Mutating a nanobody against a hemerythrin-like protein

The target is a hemerythrin-like domain-containing protein from Gammaproteobacteria.

Target sequence: MYTLEELQEQNNEISALCNVLAVLLEHPELRTNAFVCELLKRFREKVWMHLVFEDNPIYSELARHPDQAFSAVAEAFHDSAKEIRKRFAHYVKHACDPAAEQDLGEARAIIALIRERLAYESEQVFPLVRAHQQAGWRRD

Starting nanobody, numbered sequentially along the chain: EVQLVESGGGLVQAGGSLRLFCAASGFTYTDGFMAWLRQAPGKRREWVALIFGSGDTYYADSVKDRFTISRDNAKNTVSLQMNSLKPEDTAIYFCAREDDDGDILWGQGTQVTVSS

In silico complex, binder last:
């Protein structure tokens, strides 16, 4: 599916979009419904592709690890991805509805969750997966 | 118990059309996303088209305006209409669906071959 290098590039792209969205949340005069909705759809696409397609091939190896600390991390990380996807899908649906009010508190919370997830991926999870793959690869 | 089965693949000449179908058995959740991906020979699997529970759709740039993803909740299917096919569209096409737990279900794939 994706290599770790591709996933790291996606982290950078998603982080940049988080920064743009956070600025727009503080400046409602810069937002129009059409622009915000298009930005959120593009952002949802990238977040979804990242969280959905990193999950099964990479984290299933950690879940099968004999050390339970690794499998517990994999399980919690999988559940975190589901939570982000559910909250984001719900938010985008309402944000693109012209009759609905924007929930700036939820938008900030989603951005914080995504940023925290991306930081944990790059700092903790990806190095573990790379080390595990290199150890198995060297045995061949 | 839960299965996704793709159908509708085959051989077609460049400029032709095919319609792929993905039938699900063992679950009927429709609020999650549904997607088509493809894998060309010697390449990694790439996403092609995506439809959210809201009905919003998205397409890879390479297939935009030629492919249409749609769903039929009554039949529990998702389909991909592929028009103006090119040799570079040759691949195994896979369907993916999100269940109510947020897990991703994968089909086994159907071959599409576009001759020049």
């Amino acid at each position: 599916m994706y290599t770790l290098e591709e996933l790291q590039e996606q982290n950078n792209e998603i982080s940049a979009l988080c920064n743009v969205l956070a600025v727009l949340l503080e400046h409602p005069e810069l937002r129009t419904n059409a622009f915000v909705c298009e930005l959120l759809k593009r952002f949802r696409e990238k977040v979804w592709m990242h969280l959905v397609f990193e999950d099964n091939p990479i984290y299933s190896e950690l879940a099968r690890h004999p050390d339970q600390a690794f499998s517990a991390v994999a399980e919690a990380f999988h559940d975190s991805a589901k939570e982000i996807r559910k909250r984001f899908a719900h938010y985008v649906k309402h944000a693109c509805d012209p009759a609905a009010e924007q929930d700036l508190g939820e938008a900030r919370a989603i951005i914080a969750l995504i940023r925290e997830r991306l930081a944990y991926e790059s700092e903790q999870v990806f190095p573990l997966v790379r080390a595990h793959q290199q150890a198995g690869w060297r045995r061949d | 118990e839960v299965q996704l089965v793709e159908s509708g693949g085959g051989l077609v000449q460049a400029g032709g059309s095919l319609r792929l179908f993905c039938a699900a058995s063992g679950f009927t959740y429709t609020d999650g996303f549904m997607a088509w991906l493809r894998q060309a020979p010697g390449k990694r699997r790439e996403w092609v088209a995506l439809i959210f529970g809201s009905g919003d759709t998205y397409y890879a740039d390479s297939v935009k305006d030629r492919f249409t993803i749609s769903r039929d909740n009554a039949k529990n299917t998702v389909s991909l209409q592929m028009n103006s096919l090119k040799p570079e569209d040759t691949a195994i096409y896979f369907c993916a669906r999100e269940d109510d737990d947020g897990d991703i279900l994968w089909g086994q794939g159907t071959q599409v071959t576009v001759s020049s």

Every structure and every effect on binding here comes from a computer prediction, and none has been measured.

Q: The binder's F33, in CDR1, rests against the target's W48 and V52. What does F33V do?

A: The mutant scores far above the starting design and becomes the parent. V33 still touches W48 but no longer reaches V52. In CDR2, the binder's L50 now meets the target's W48 and M49, and its F52 meets the target's E45. The smaller side chain probably lets these neighbours settle against the target helix.

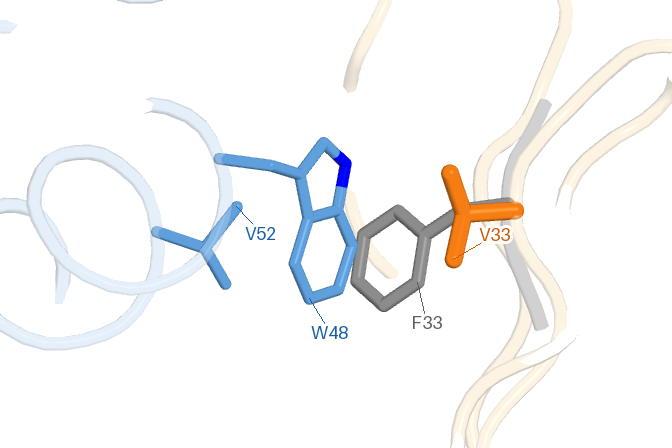
F33V beside the target's W48 and V52, with the old side chain in gray, the new one in orange and target residues in blue. These views use one predicted model apiece and draw its polar contacts as dashes; the text follows the consensus of the predictions, so the two can differ.

Q: The binder's F52 lies across the target's R44, E45 and W48. How does F52R fare?

A: It scores below the parent, so F52 stays. The binder sits differently, with R52 against the target's E45 and M49. The binder's E98 gains contacts with the target's R44 and W48, but its L50 leaves W48 and its W47 leaves M49. Arginine seems a poor substitute for a flat, nonpolar ring here, even with a glutamate nearby.

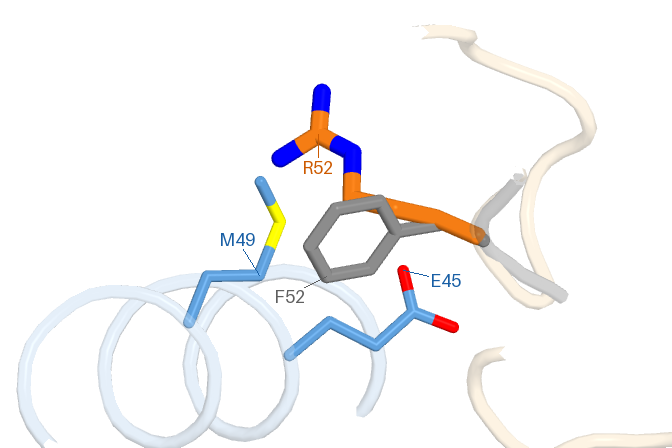
F52R with the target's E45 and M49, the old binder overlaid on the new pose.

Q: In CDR2, S54 grazes the target's R44, and D56 forms salt bridges with the target's K41 and R44. In CDR3, I104 touches the target's V52. What happens with S54A, D56K and I104L together?

A: This mutant falls far below the parent and is dropped. The binder shifts, leaving A54 without a lasting contact, K56 just brushing the target's E45, and L104 against the target's W48. Putting a positive charge where an aspartate paired with positive residues is a plausible cause, though the three mutations cannot be separated.

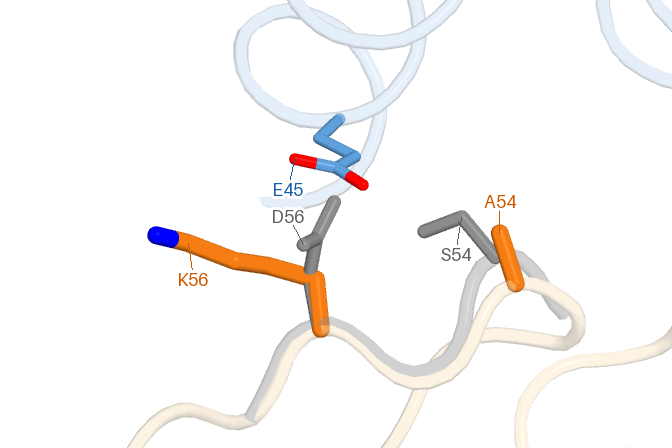
D56K and S54A near the target's E45, the old binder overlaid on the new pose.

Q: The parent still has D56 paired with the target's K41 and R44, and I104 against its V52. What about D56N with I104V?

A: The pair scores above the parent, and both mutations are carried forward. N56 gives up the salt bridges, hydrogen bonds to the target's E38 and E45, and lies against its R42. The binder's S54 and Y58 also gain hydrogen bonds to E45, and its L50 reaches the target's F53. V104 has no lasting contact.

An amide can donate hydrogen bonds to glutamates that an aspartate would repel, which may explain the new network. I104V could also contribute, since neither mutation is tested alone.

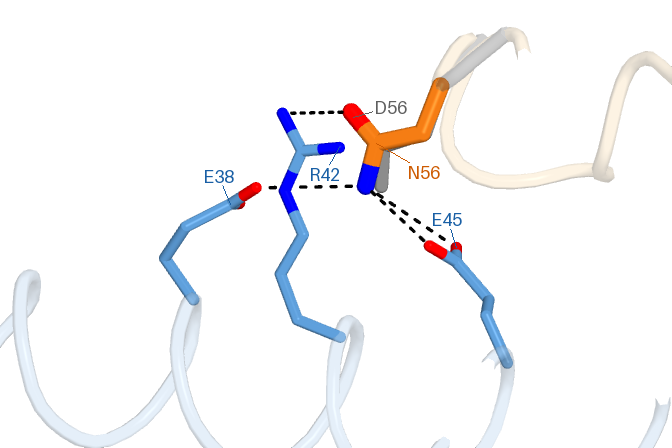
D56N with the target's E38, R42 and E45, the old binder overlaid on the new pose.

Q: The binder's Y58, in CDR2, hydrogen bonds to the target's R42 and E45 and lies against E45 and M49. G102, in CDR3, makes a backbone hydrogen bond to the target's R85. How do Y58G and G102S change things?

A: The result scores far below the parent, and neither is kept. G58 hardly reaches E45, and the binder's N56 loses the target's E38 and R42. S102 keeps the backbone bond and adds contacts with the target's K82 and K86. Losing the tyrosine's ring and hydroxyl looks the likelier cause, although the serine is not tested separately.

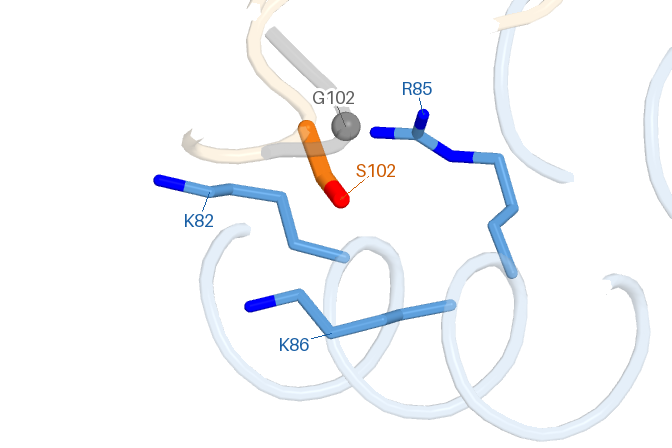
G102S beside the target's K82, R85 and K86.

Q: The binder's F52 now touches the target's E45 and W48, Y58 holds R42, E45 and M49, and G102 bonds to R85. What comes of combining F52L, Y58R and G102K?

A: The combination lands far below the parent and is set aside. L52 keeps E45 but loses W48. R58 forms a salt bridge with E45, while the binder's N56 loses its hydrogen bonds to E38 and E45. K102 keeps the backbone bond and touches the target's K86, but brings its charge close to the target's R44. Lost aromatic packing, a weakened polar network and charge repulsion could each play a part.

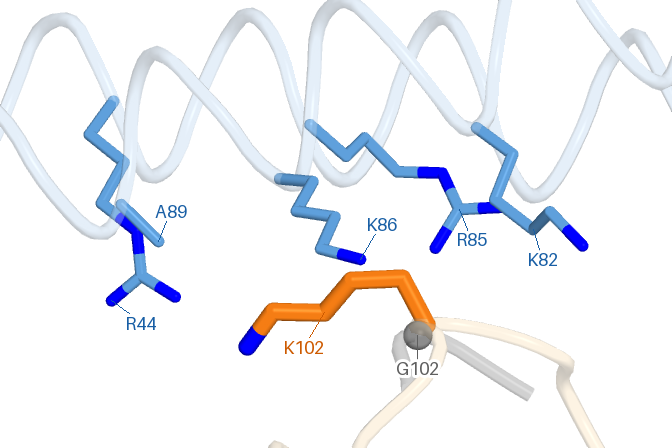
G102K among the target's R44, K82, R85, K86 and A89.

Q: The binder's T30 and G32, in CDR1, make no consistent contact with the target, and D100, in CDR3, only skims the target's K86. What do T30I, G32P and D100S do?

A: Together they score above the parent, and all three pass into the new one. I30 lightly touches the target's A89, P32 makes no lasting contact, and S100 still skims K86. The binder's D31 loses a salt bridge to the target's K93. These contacts do not explain the gain. Proline might stiffen CDR1 in a useful shape, but that is a guess.

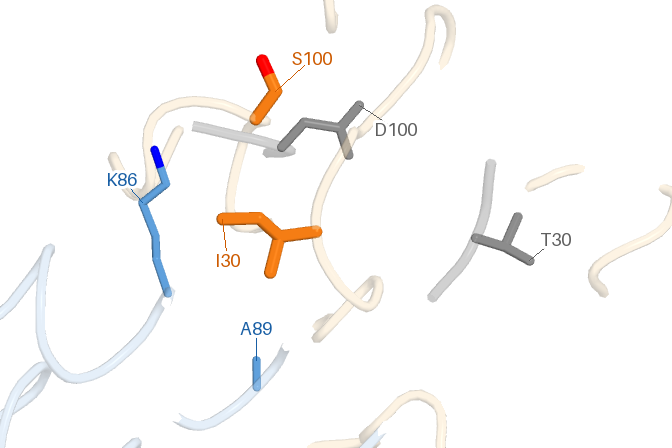
T30I and D100S with the target's K86 and A89, the old binder overlaid on the new pose.

Q: The binder's G102 meets the target's R85 through its backbone. What does G102Y do on its own?

A: It scores about level with the parent, which keeps its glycine. Y102 preserves the hydrogen bond and leans on the target's K86. A backbone bond needs no particular side chain, and there appears to be room for a ring, with no clear predicted benefit.

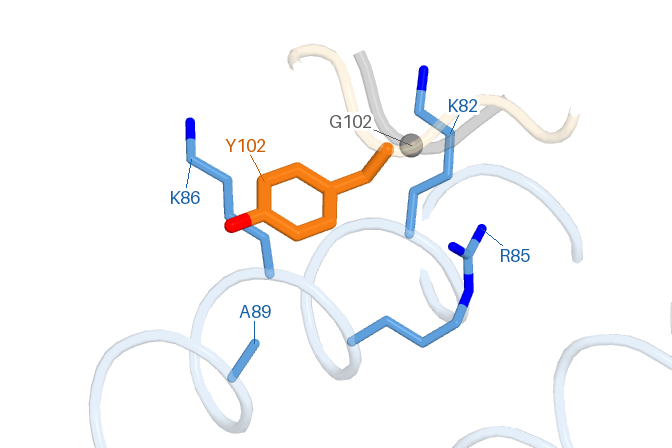
G102Y beside the target's K82, R85, K86 and A89.

Q: The binder's V33 touches the target's W48, and its F52 covers E45, W48 and M49. How does V33H with F52M fare?

A: The mutant scores far below the parent and is discarded. The model cannot place it on the target with confidence, so there are no new contacts to interpret. Histidine returns a ring to position 33, where valine did better than phenylalanine, and methionine removes the ring at 52. Either could disturb the fit around W48.

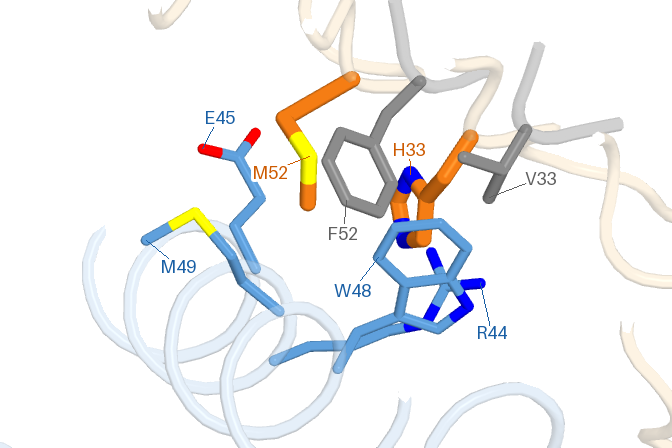
F52M and V33H with the target's R44, E45, W48 and M49.

Q: The binder's L50 sits against the target's W48, M49 and F53. What is the effect of L50R?

A: L50R scores below the parent, so leucine stays. R50 still touches W48 and M49 but not F53, and the binder's framework residue W47 loses M49. The long, charged side chain probably fits badly on this hydrophobic patch and disturbs its neighbour.

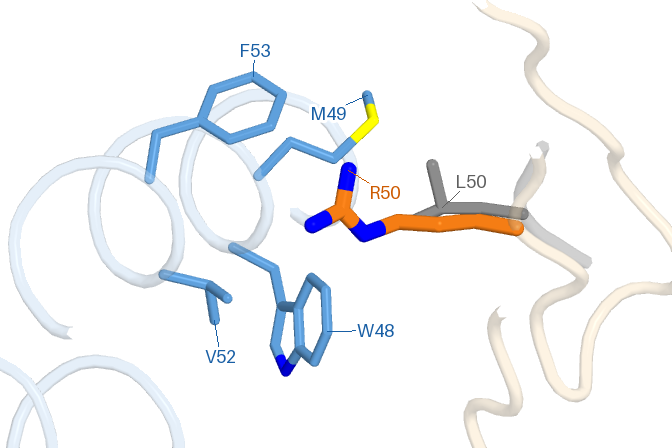
L50R beside the target's W48, M49, V52 and F53.

Q: The binder's F52 covers the target's E45, W48 and M49, N56 hydrogen bonds to E38 and E45, and G102 bonds to R85. What if F52K, N56D and G102E all take on charges?

A: The score drops far below the parent's, and none is carried forward. No reliable docking position emerges. Lysine at 52 resembles the arginine that lowered the score, and aspartate at 56 would face glutamates in the parent's arrangement. Both are reasonable suspects, but the glutamate at 102 cannot be ruled out.

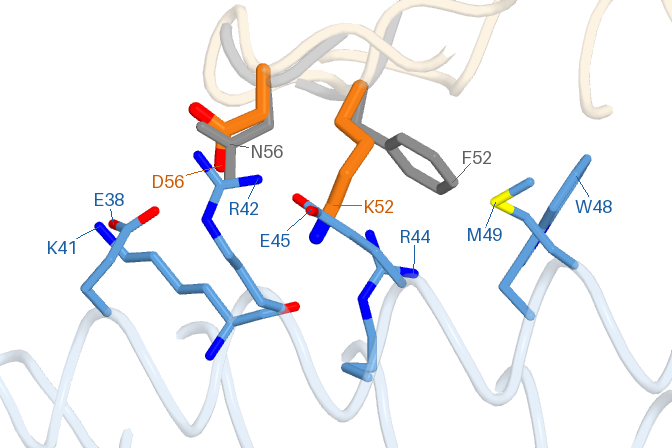
F52K and N56D with the target's E38, K41, R42, R44, E45, W48 and M49, the mutant overlaid on the parent's pose.

Q: The binder's D31, in CDR1, forms a salt bridge with the target's R44, and L50 touches W48, M49 and F53. What happens when D31R accompanies L50R?

A: The double mutant scores far below the parent and is not kept. The prediction leaves its placement uncertain. Since L50R alone costs less, D31R seems to add to the loss, plausibly by turning the attraction to R44 into repulsion.

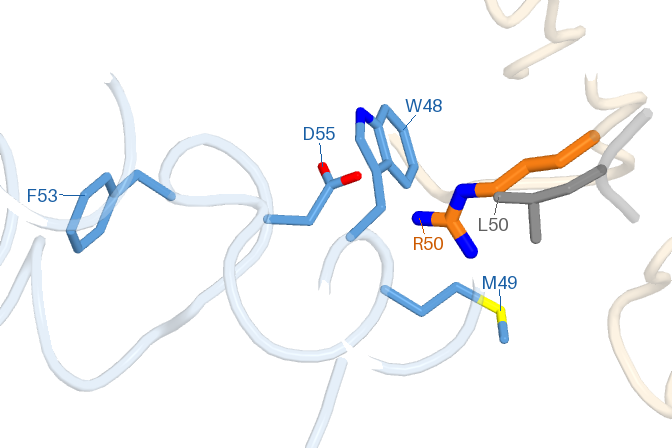
L50R with the target's W48, M49, F53 and D55.

Q: How about L50V, which shortens the binder's side chain against the target's W48, M49 and F53?

A: The two designs score about the same, and the parent is retained. V50 touches only F53. Set beside L50R, this suggests that staying nonpolar and compact matters more here than reaching the whole patch.

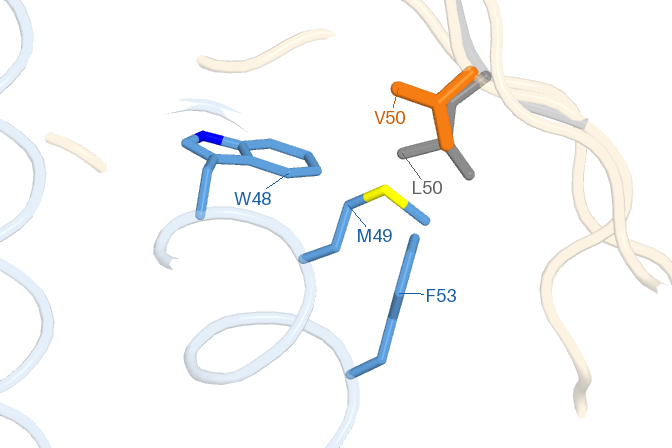
L50V beside the target's W48, M49 and F53.

Q: The binder's S54 hydrogen bonds to the target's E45. What does S54V do?

A: It comes in below the parent, and serine stays. V54 makes only glancing contact with E45, and the binder's N56 loses its hydrogen bond to the target's E38. Valine has no hydroxyl to offer the glutamate, and its branching may nudge the loop out of place.

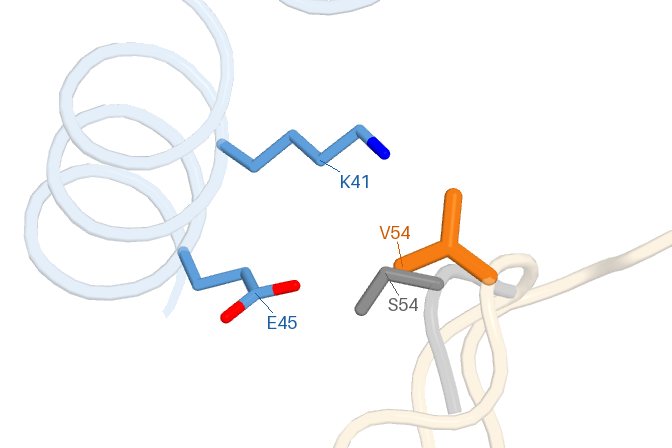
S54V near the target's K41 and E45.

Q: The binder's G102 has its backbone bond to the target's R85 and no side chain. How does G102F compare?

A: It scores roughly even with the parent and is not adopted. F102 keeps the bond and spreads across the target's K82, K86, A89 and H90. As with tyrosine, the added contact brings no clear predicted gain, perhaps because this surface is largely polar and exposed.

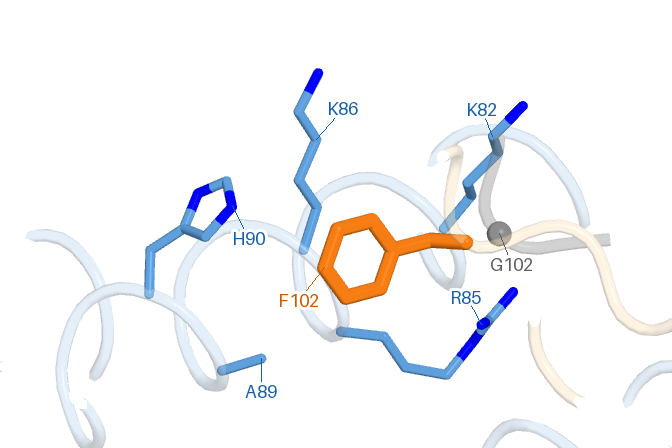
G102F among the target's K82, R85, K86, A89 and H90.

The best design overall carries T30I, G32P, F33V, D56N, D100S and I104V. It scores far above the starting nanobody, and its interface is predicted with confidence.

Final sequence: EVQLVESGGGLVQAGGSLRLFCAASGFTYIDPVMAWLRQAPGKRREWVALIFGSGNTYYADSVKDRFTISRDNAKNTVSLQMNSLKPEDTAIYFCAREDSDGDVLWGQGTQVTVSS

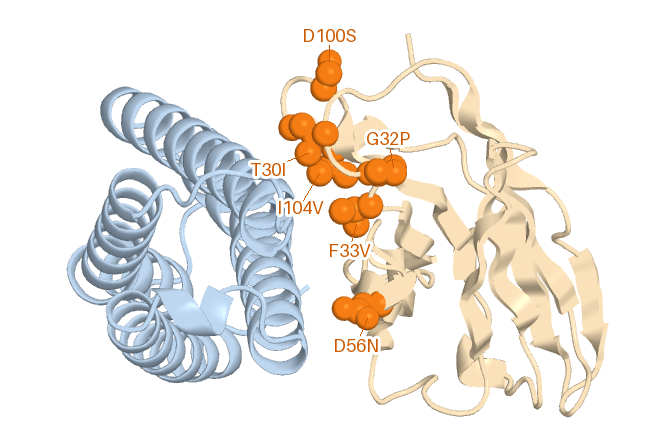
The whole final complex, with the target in pale blue, the binder in pale orange and side chains that differ from the start as orange spheres.

What the predictions favor for this target is, first, a snug nonpolar cover over its W48, M49 and F53. On the binder, that means a small valine at 33, leucine or valine at 50 and phenylalanine at 52, with the framework's W47 alongside. Beside this patch, the target's E38, R42 and E45 suit neutral hydrogen-bonding side chains, supplied by the binder's S54, N56 and Y58.

Acidic binder residues meet the target's positive charges: D31 pairs with R44, E98 with R85 and D103 with K82. E98 also contacts the target's W48. Of these acids only D31 is mutated, so the case for the others rests on modelled contacts. Binder position 102 contributes a backbone bond to R85, and glycine serves as well there as an aromatic ring.

The predictions argue against arginine at binder positions 50 and 52, a bulky ring at 33 and swapping the hydroxyl at 54 for a nonpolar branch. With less certainty, because the mutations come in groups, they also discourage a positive charge at 31 or 56 and giving up the tyrosine at 58.